# Reshaping a minibinder against a putative pre-16S rRNA nuclease

We start with an 85-residue helical minibinder, resting its second and third helices against a putative pre-16S rRNA nuclease from Actinomycetota. Every structure and binding effect you will see is a computational prediction, with no laboratory measurement behind it.

Here is the target: MIRGRRIAFDYGDMRIGVAVSDPDSILASPVTTLVTKSHALWDQIFSLLSEYEPIQVFVGRPVHLAGHDSESTTKAVLFAQELRARFNLDVMMIDERLSTVSAQRALKSAGLSSRESKSAIDQMAAVEILNMGLEILSHRAKTDPRA

And here is the starting binder: MKEEKKKELEEIDELRESVRPFLSPSDFRLFDRYYKQVMRRFEKHGIDVEEEDLEEMRQSLIRFFRQLLRESEEEEEEEEEEEEQ

The predicted pose of the binder on its target:
Amino acid sequence: MIRGRRIAFDYGDMRIGVAVSDPDSILASPVTTLVTKSHALWDQIFSLLSEYEPIQVFVGRPVHLAGHDSESTTKAVLFAQELRARFNLDVMMIDERLSTVSAQRALKSAGLSSRESKSAIDQMAAVEILNMGLEILSHRAKTDPRA
Amino acid sequence: MKEEKKKELEEIDELRESVRPFLSPSDFRLFDRYYKQVMRRFEKHGIDVEEEDLEEMRQSLIRFFRQLLRESEEEEEEEEEEEEQ
Repeated sequence: MIRGRRIAFDYGDMRIGVAVSDPDSILASPVTTLVTKSHALWDQIFSLLSEYEPIQVFVGRPVHLAGHDSESTTKAVLFAQELRARFNLDVMMIDERLSTVSAQRALKSAGLSSRESKSAIDQMAAVEILNMGLEILSHRAKTDPRA
Repeated sequence: MKEEKKKELEEIDELRESVRPFLSPSDFRLFDRYYKQVMRRFEKHGIDVEEEDLEEMRQSLIRFFRQLLRESEEEEEEEEEEEEQ
């Protein structure tokens, strides 16, 4: 696996959770939560990318329970495409099997409507996406080594 | 021998228990999920984990704990403002 930081985004309609790795990919750390519809969103993302200088980006790809919600998947894919276009970055989509954090968020949204959840939840989801991406890269390095 | 690493792991395990009284059950479950992911990374990397990495793990756990405390205090302040009559 090539050395360097990775950054992960848990894209959502309201908020985006952010996590980063160390250069040796040992630890995934929660970083911040962004407001998806903020006019400063892309400036904030640029600042994060400038600070951490990641060599690769992971974006979570939502998997829904009931079969018909392709809209959130489409929005996450468009977000990843915009990252590539704006910053010329290597972006990998990570399928989010229903994590306990994602399931907890869904239940809370259904019960609370407009009440905010903690931003820590979004960041934990981003940590899970990042660790999944790191596992994929680690497995590829064992079965498909590069010089 | 490996007394240094054993001591550091014991300190990280003690951190988990020391934060428990300060967090709600739901906040502790979220902390515990992050704690478990950190420990899985440590276990996966095993002997490649240096003392510097263990300190980063501890600091990342402490930062996440502090964020959970901060957000809990914000929730309490909002509830108090809503209950004023």

The binder's helix 2 runs along the target's loop and strand from S25 to P30, and across its helical M124 and N131. Helix 3 shares that loop and strand, then continues past target K118, S119 and A120. At each step we make swaps in the binder and compare the result with the incumbent, our best design so far.

## I12M, Q37Y, R41Q and E75A

Applied to this binder, I12M, Q37Y, R41Q and E75A are predicted to be detrimental. In helix 2, Y37 gains a hydrogen bond to the target's A28 backbone, but Q41 gives up arginine's bond to the S25 backbone and its salt bridge to E135. A75 drops a bridge to target K118, while M12 lies off the interface. The lost polar contacts may outweigh the gain.

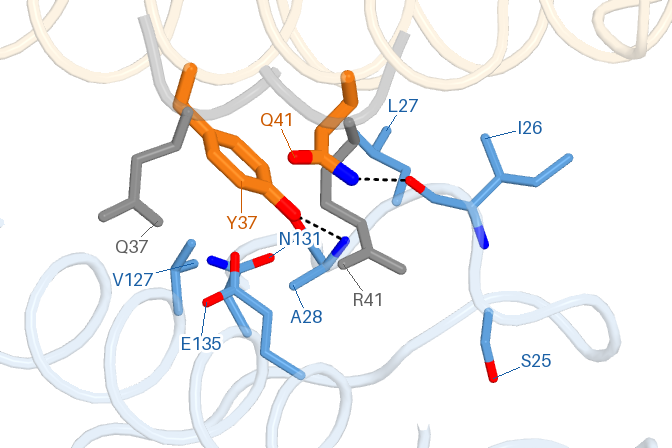
Q37Y and R41Q near target I26, A28 and E135, with old side chains gray, new ones orange and target residues blue. Throughout, dashed lines are the polar contacts of just the one model drawn; the text counts only contacts that most of the models share.

## Q37Y, D53H and Q67T

Predicted binding after Q37Y, D53H and Q67T is better than the incumbent's, so we keep all three. Y37 trades packing on target M124 and E128 for L27 and A28, bonding to the A28 backbone as well as N131. In helix 3, H53 removes a negative charge near target D22 and hydrogen-bonds to D24. T67 stays against A120 but loses glutamine's hydrogen bonds. The tyrosine and histidine both look helpful, though we cannot divide the credit.

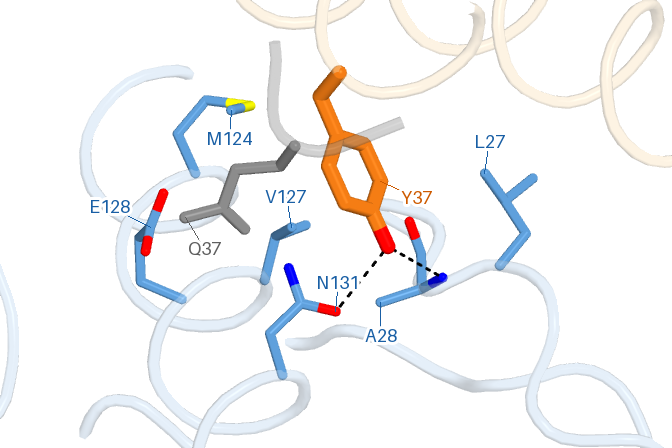
Q37Y among target L27, A28, M124 and N131.

## E71D

With E71D, computed binding comes out stronger, and this becomes the incumbent. Like glutamate, the aspartate in helix 3 lies against target K118 and S119 and bonds to the backbone of S119 and A120. Binder T67 now reaches S119 too, and E82 pairs with target R115. A shorter, less flexible acid may fit more snugly, although its own contacts show no gain.

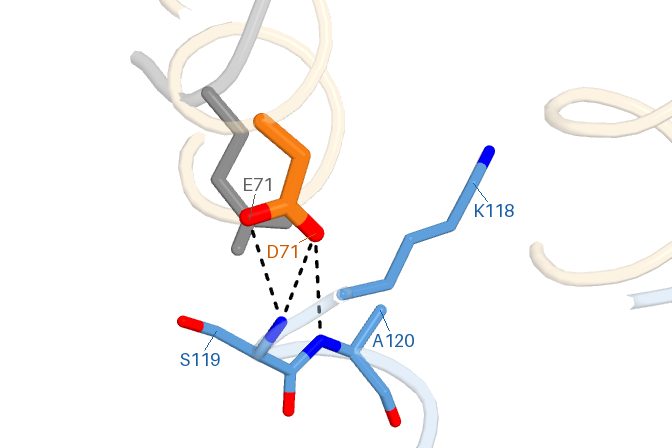
E71D beside target K118, S119 and A120.

## R41Q

R41Q on its own is predicted to be neutral, and the incumbent stays. Glutamine loses the bond to the target's S25 backbone but preserves the one to I26, along with packing on L27. Here, then, the positive charge seems dispensable.

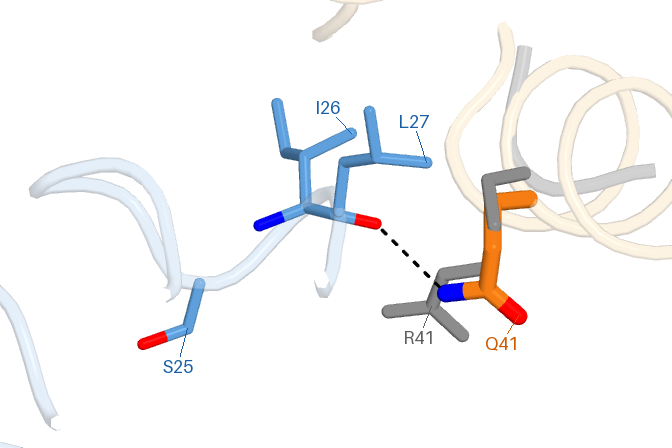
R41Q beside target S25, I26 and L27.

## R41F, F64V and E79A

Modelled binding after R41F, F64V and E79A is far worse, with no reliable placement of the binder. Phenylalanine cannot supply R41's hydrogen bonds, and alanine cannot form E79's salt bridge to target R115. Valine is probably too small to cover target P30, A120 and M124 as F64 does from helix 3.

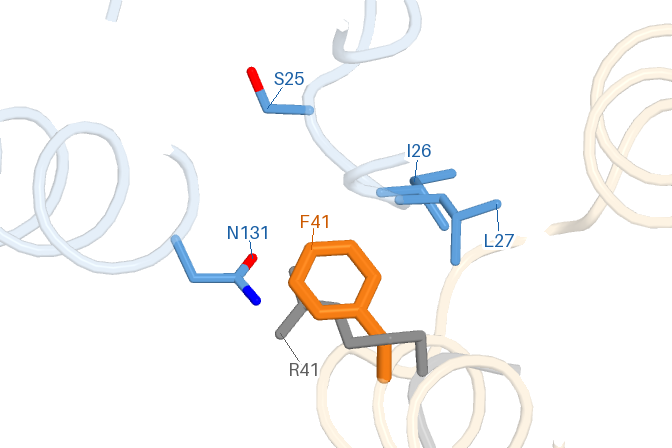
R41F near target S25, I26 and L27, with the variant laid onto the earlier design's pose.

## Y37W, R41K, F64L and E75K

With Y37W, R41K, F64L and E75K, predicted binding comes out far weaker. W37 turns toward target M124, V127 and E128, abandoning tyrosine's hydrogen bonds. K41 loses its backbone bonds, L64 only grazes the patch phenylalanine covered, and K75 adds little. Swaps that look conservative can still loosen a fit.

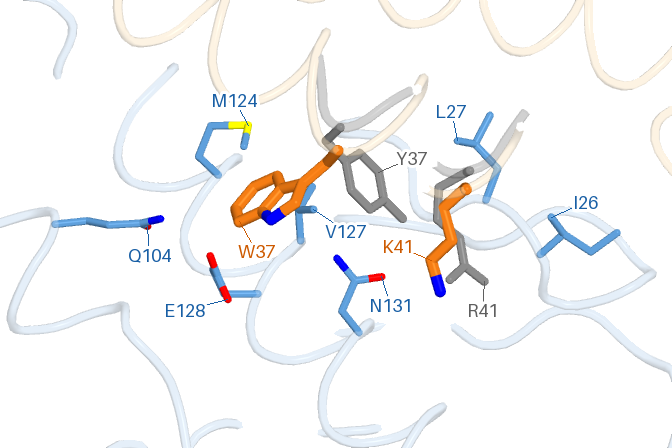
Y37W and R41K near target I26, L27, M124 and N131.

## R29K, F64S, R70Q and E78D

Together, R29K, F64S, R70Q and E78D are predicted to be highly detrimental. Binder positions 29, 70 and 78 have little or no target contact, before or after. That makes F64S the likeliest cause: a small polar serine just brushes target P30 and leaves A120 and M124 behind.

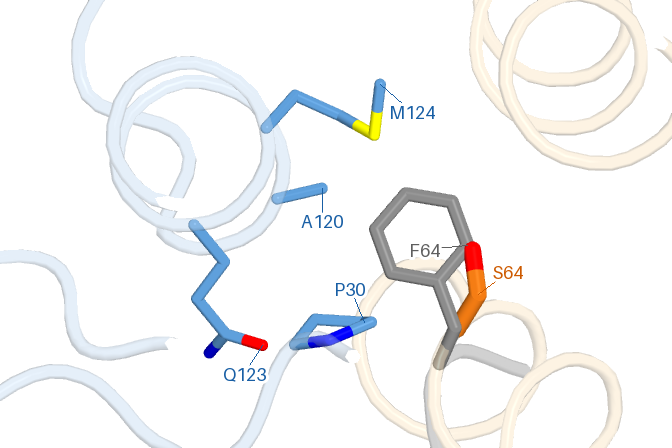
F64S facing target P30, A120 and M124.

## Y34R, F64Y and T67L

Computed binding after Y34R, F64Y and T67L is far worse, and the docking is uncertain. In the incumbent's helix 2, Y34 bonds to the target's A28 backbone and rests on P30 and M124. Arginine puts a charge into that greasy spot, Y64 adds a hydroxyl beside it, and L67 adds bulk where threonine meets S119 and A120. Any of these could disturb the fit.

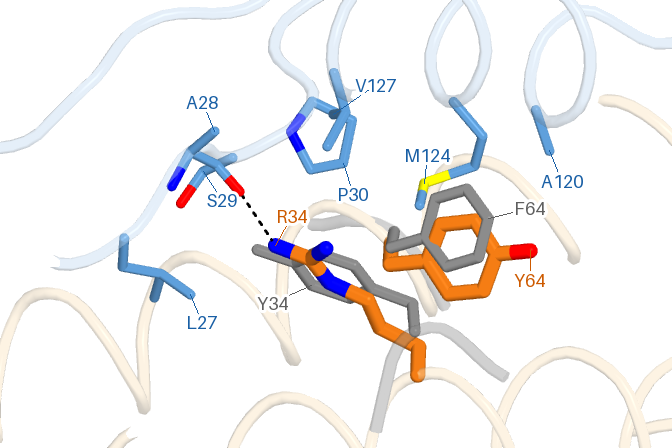
Y34R and F64Y around target A28, P30 and M124.

## R33E, E52K, E78Y and E82K

With R33E, E52K, E78Y and E82K, predicted binding is about equal, so we keep the incumbent. E33 finds a salt bridge to target K108. K52 turns repulsion from D24 into attraction, but sits near the positive R3. Y78 leans on target R115 while K82 loses its bridge there. These peripheral changes may cancel, or simply matter little.

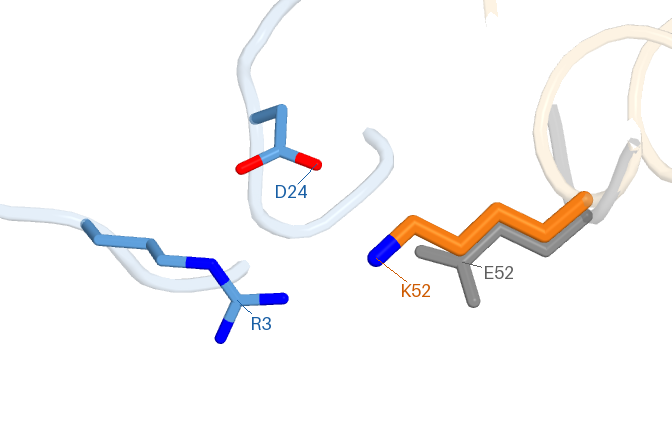
E52K near target R3 and D24.

## L30A, Y34M and R41Q

L30A, Y34M and R41Q are predicted to harm binding severely, leaving no trustworthy arrangement. R41Q was neutral alone, and L30, in helix 2, only skims target K118 and I121. Suspicion falls mainly on M34, which has neither the ring nor the hydroxyl that tyrosine brings to the target's strand.

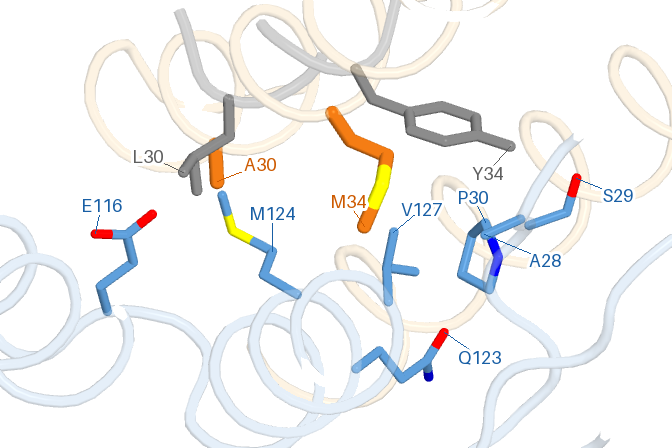
Y34M and L30A near target A28, P30 and M124.

## Y34D, Y37M, R63F and R70N

Modelled binding after Y34D, Y37M, R63F and R70N is far worse, and the binder's position is unresolved. Both tyrosines that bond to the target's A28 backbone disappear, as does the arginine at 63 that bonds to the P30 backbone. R70 had no lasting contact. Stripping those partners from the strand plausibly explains the result.

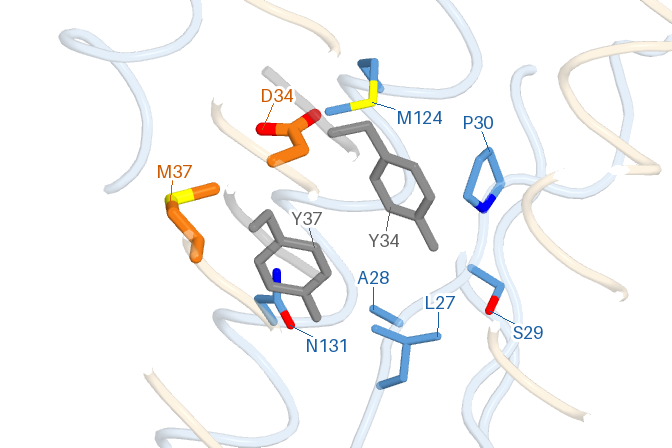
Y34D and Y37M near target A28, P30 and N131, with the variant laid onto the earlier design's pose.

## L30Y, R41M and E56A

With L30Y, R41M and E56A, predicted binding comes out far weaker, without a dependable model of the complex. Methionine cannot replace R41's hydrogen bonds to the target loop, and A56 in helix 3 forfeits a salt bridge to target R5. Y30 might also crowd its neighbours, but we cannot separate these effects.

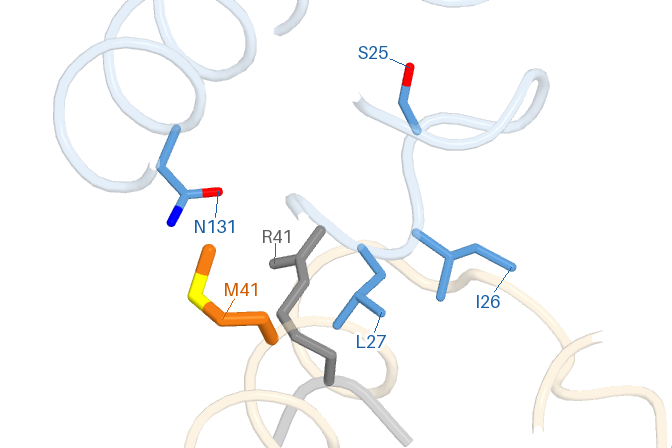
R41M near target S25, I26 and L27, with the variant laid onto the earlier design's pose.

## L30Q, D71Q, E75F and E79D

Applied together, L30Q, D71Q, E75F and E79D are expected to be very damaging. Q71 still touches target S119 but loses aspartate's backbone hydrogen bonds. Q30 makes only glancing contact, F75 finds no partner, and the binder's salt bridges to K118 and R115 vanish. That end of the interface seems to come loose.

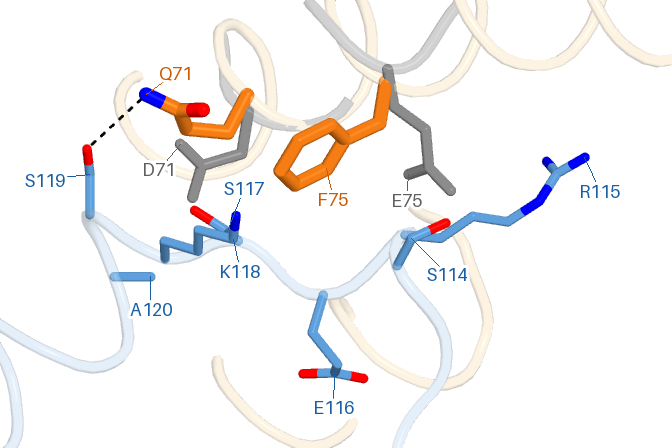
D71Q and E75F near target R115, K118, S119 and A120.

## R33F, E56K, F64D and E79D

Predicted binding after R33F, E56K, F64D and E79D is far worse, with no convincing binding mode. D64 would put a charge against the nonpolar target P30, A120 and M124, and K56 would face the positive R5. Both seem likelier causes than the swaps at the fringe, 33 and 79.

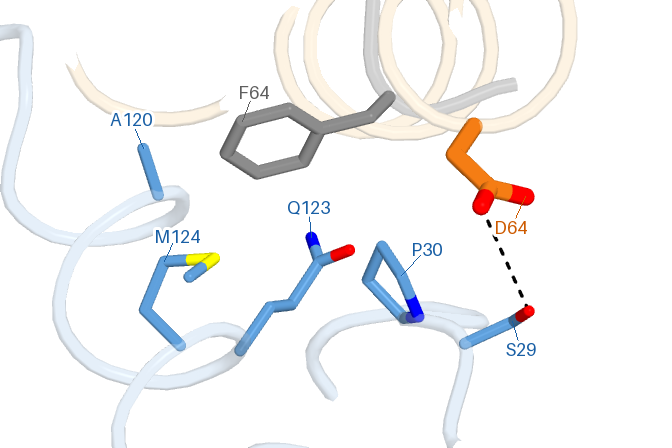
F64D facing target P30, A120 and M124.

## E79T

With E79T, computed binding is about equal, and the incumbent stands. Threonine loses the salt bridge to target R115 and makes no replacement contact. This pairing, far along helix 3, apparently contributes little, as is common for exposed salt bridges.

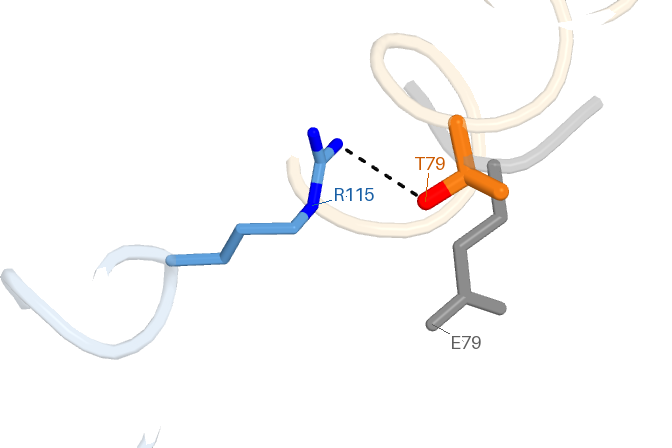
E79T near target R115.

## F64H, D71F and E82D

F64H, D71F and E82D are predicted to be strongly detrimental, and the binder cannot be placed with confidence. Histidine offers a smaller, more polar ring to the patch around target P30. F71 cannot accept hydrogen bonds from the S119 and A120 backbone. Either probably matters more than shortening the acid that reaches R115.

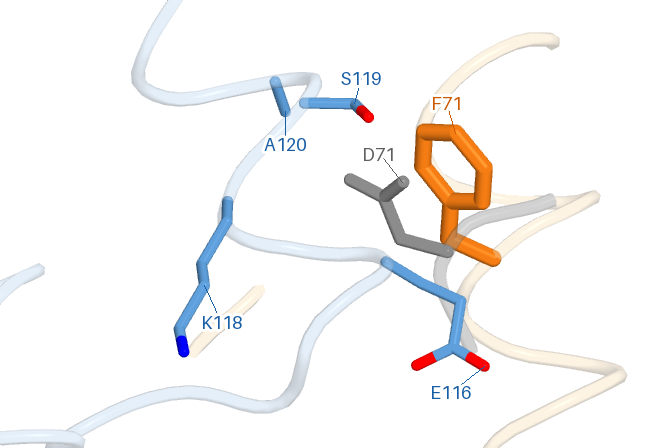
D71F beside target K118, S119 and A120.

## Y34L

Modelled binding after Y34L alone is far worse than the incumbent's. Leucine still lies against target P30 and M124, but the hydrogen bond to the A28 backbone is gone. Hydrophobic contact by itself appears insufficient here.

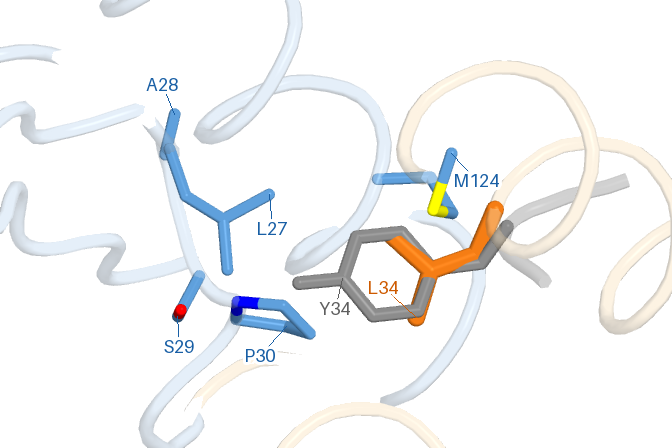
Y34L near target A28, P30 and M124.

## Y34N

With Y34N, predicted binding comes out far weaker. Asparagine can form hydrogen bonds, but seems too short to reach target A28, and it touches only M124. The binder's Y37 also slips off L27 and A28. So Y34 may combine reach, packing and a hydroxyl while holding its neighbour in place.

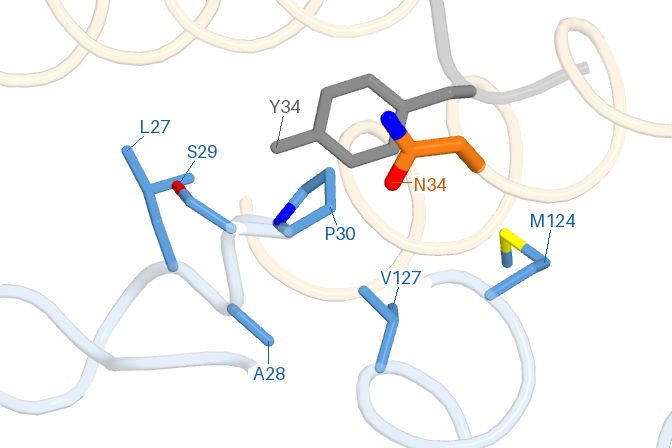
Y34N near target L27, A28, P30 and M124.

## D13F, R33H, R41Q and E75A

Applied to this binder, D13F, R33H, R41Q and E75A are predicted to be beneficial, and all four carry forward. Q41 keeps the bond to the target's I26 backbone and the packing on L27. F13 in helix 1 stays away from the target, while H33 and A75 merely graze M124 and E116. With R41Q neutral alone, these contacts do not explain the gain.

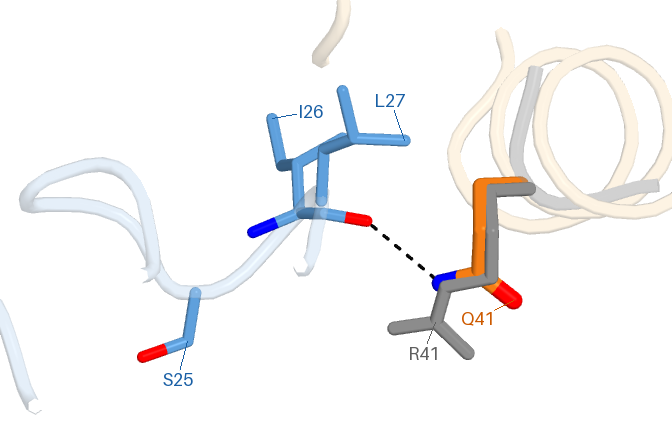
R41Q beside target S25, I26 and L27.

## What this target wants

That incumbent is our best design, predicted to bind far better than the start and with a confidently modelled interface. It carries D13F, R33H, Q37Y, R41Q, D53H, Q67T, E71D and E75A.

Here is its sequence: MKEEKKKELEEIFELRESVRPFLSPSDFRLFDHYYKYVMRQFEKHGIDVEEEHLEEMRQSLIRFFRTLLRDSEEAEEEEEEEEEQ

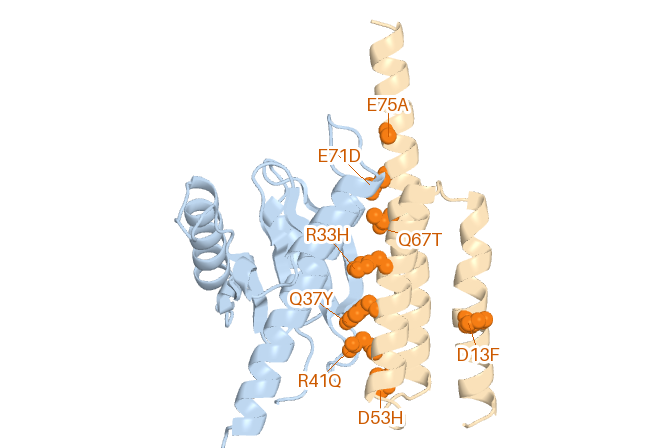
The final complex, with the target pale blue, the binder pale orange and side chains that differ from the start as orange spheres.

The predictions favor a nonpolar centre held by hydrogen bonds to the target's backbone. The clearest case is tyrosine at binder position 34, which bonds to target A28 while covering P30 and M124. They also favor phenylalanine at 64 on that same patch and tyrosine at 37 between A28 and N131, though neither position was changed alone.

Around that centre, the models prefer a short acid at 71 for the target's S119 and A120 backbone, and a donor, glutamine or arginine, at 41 for the I26 backbone. Histidine at 53 and glutamate at 56 appear to suit target D24 and R5.

What the predictions discourage is losing those backbone bonds, or putting smaller or more polar side chains on the central patch. Outlying salt bridges, such as the one from binder position 79, look much easier to give up.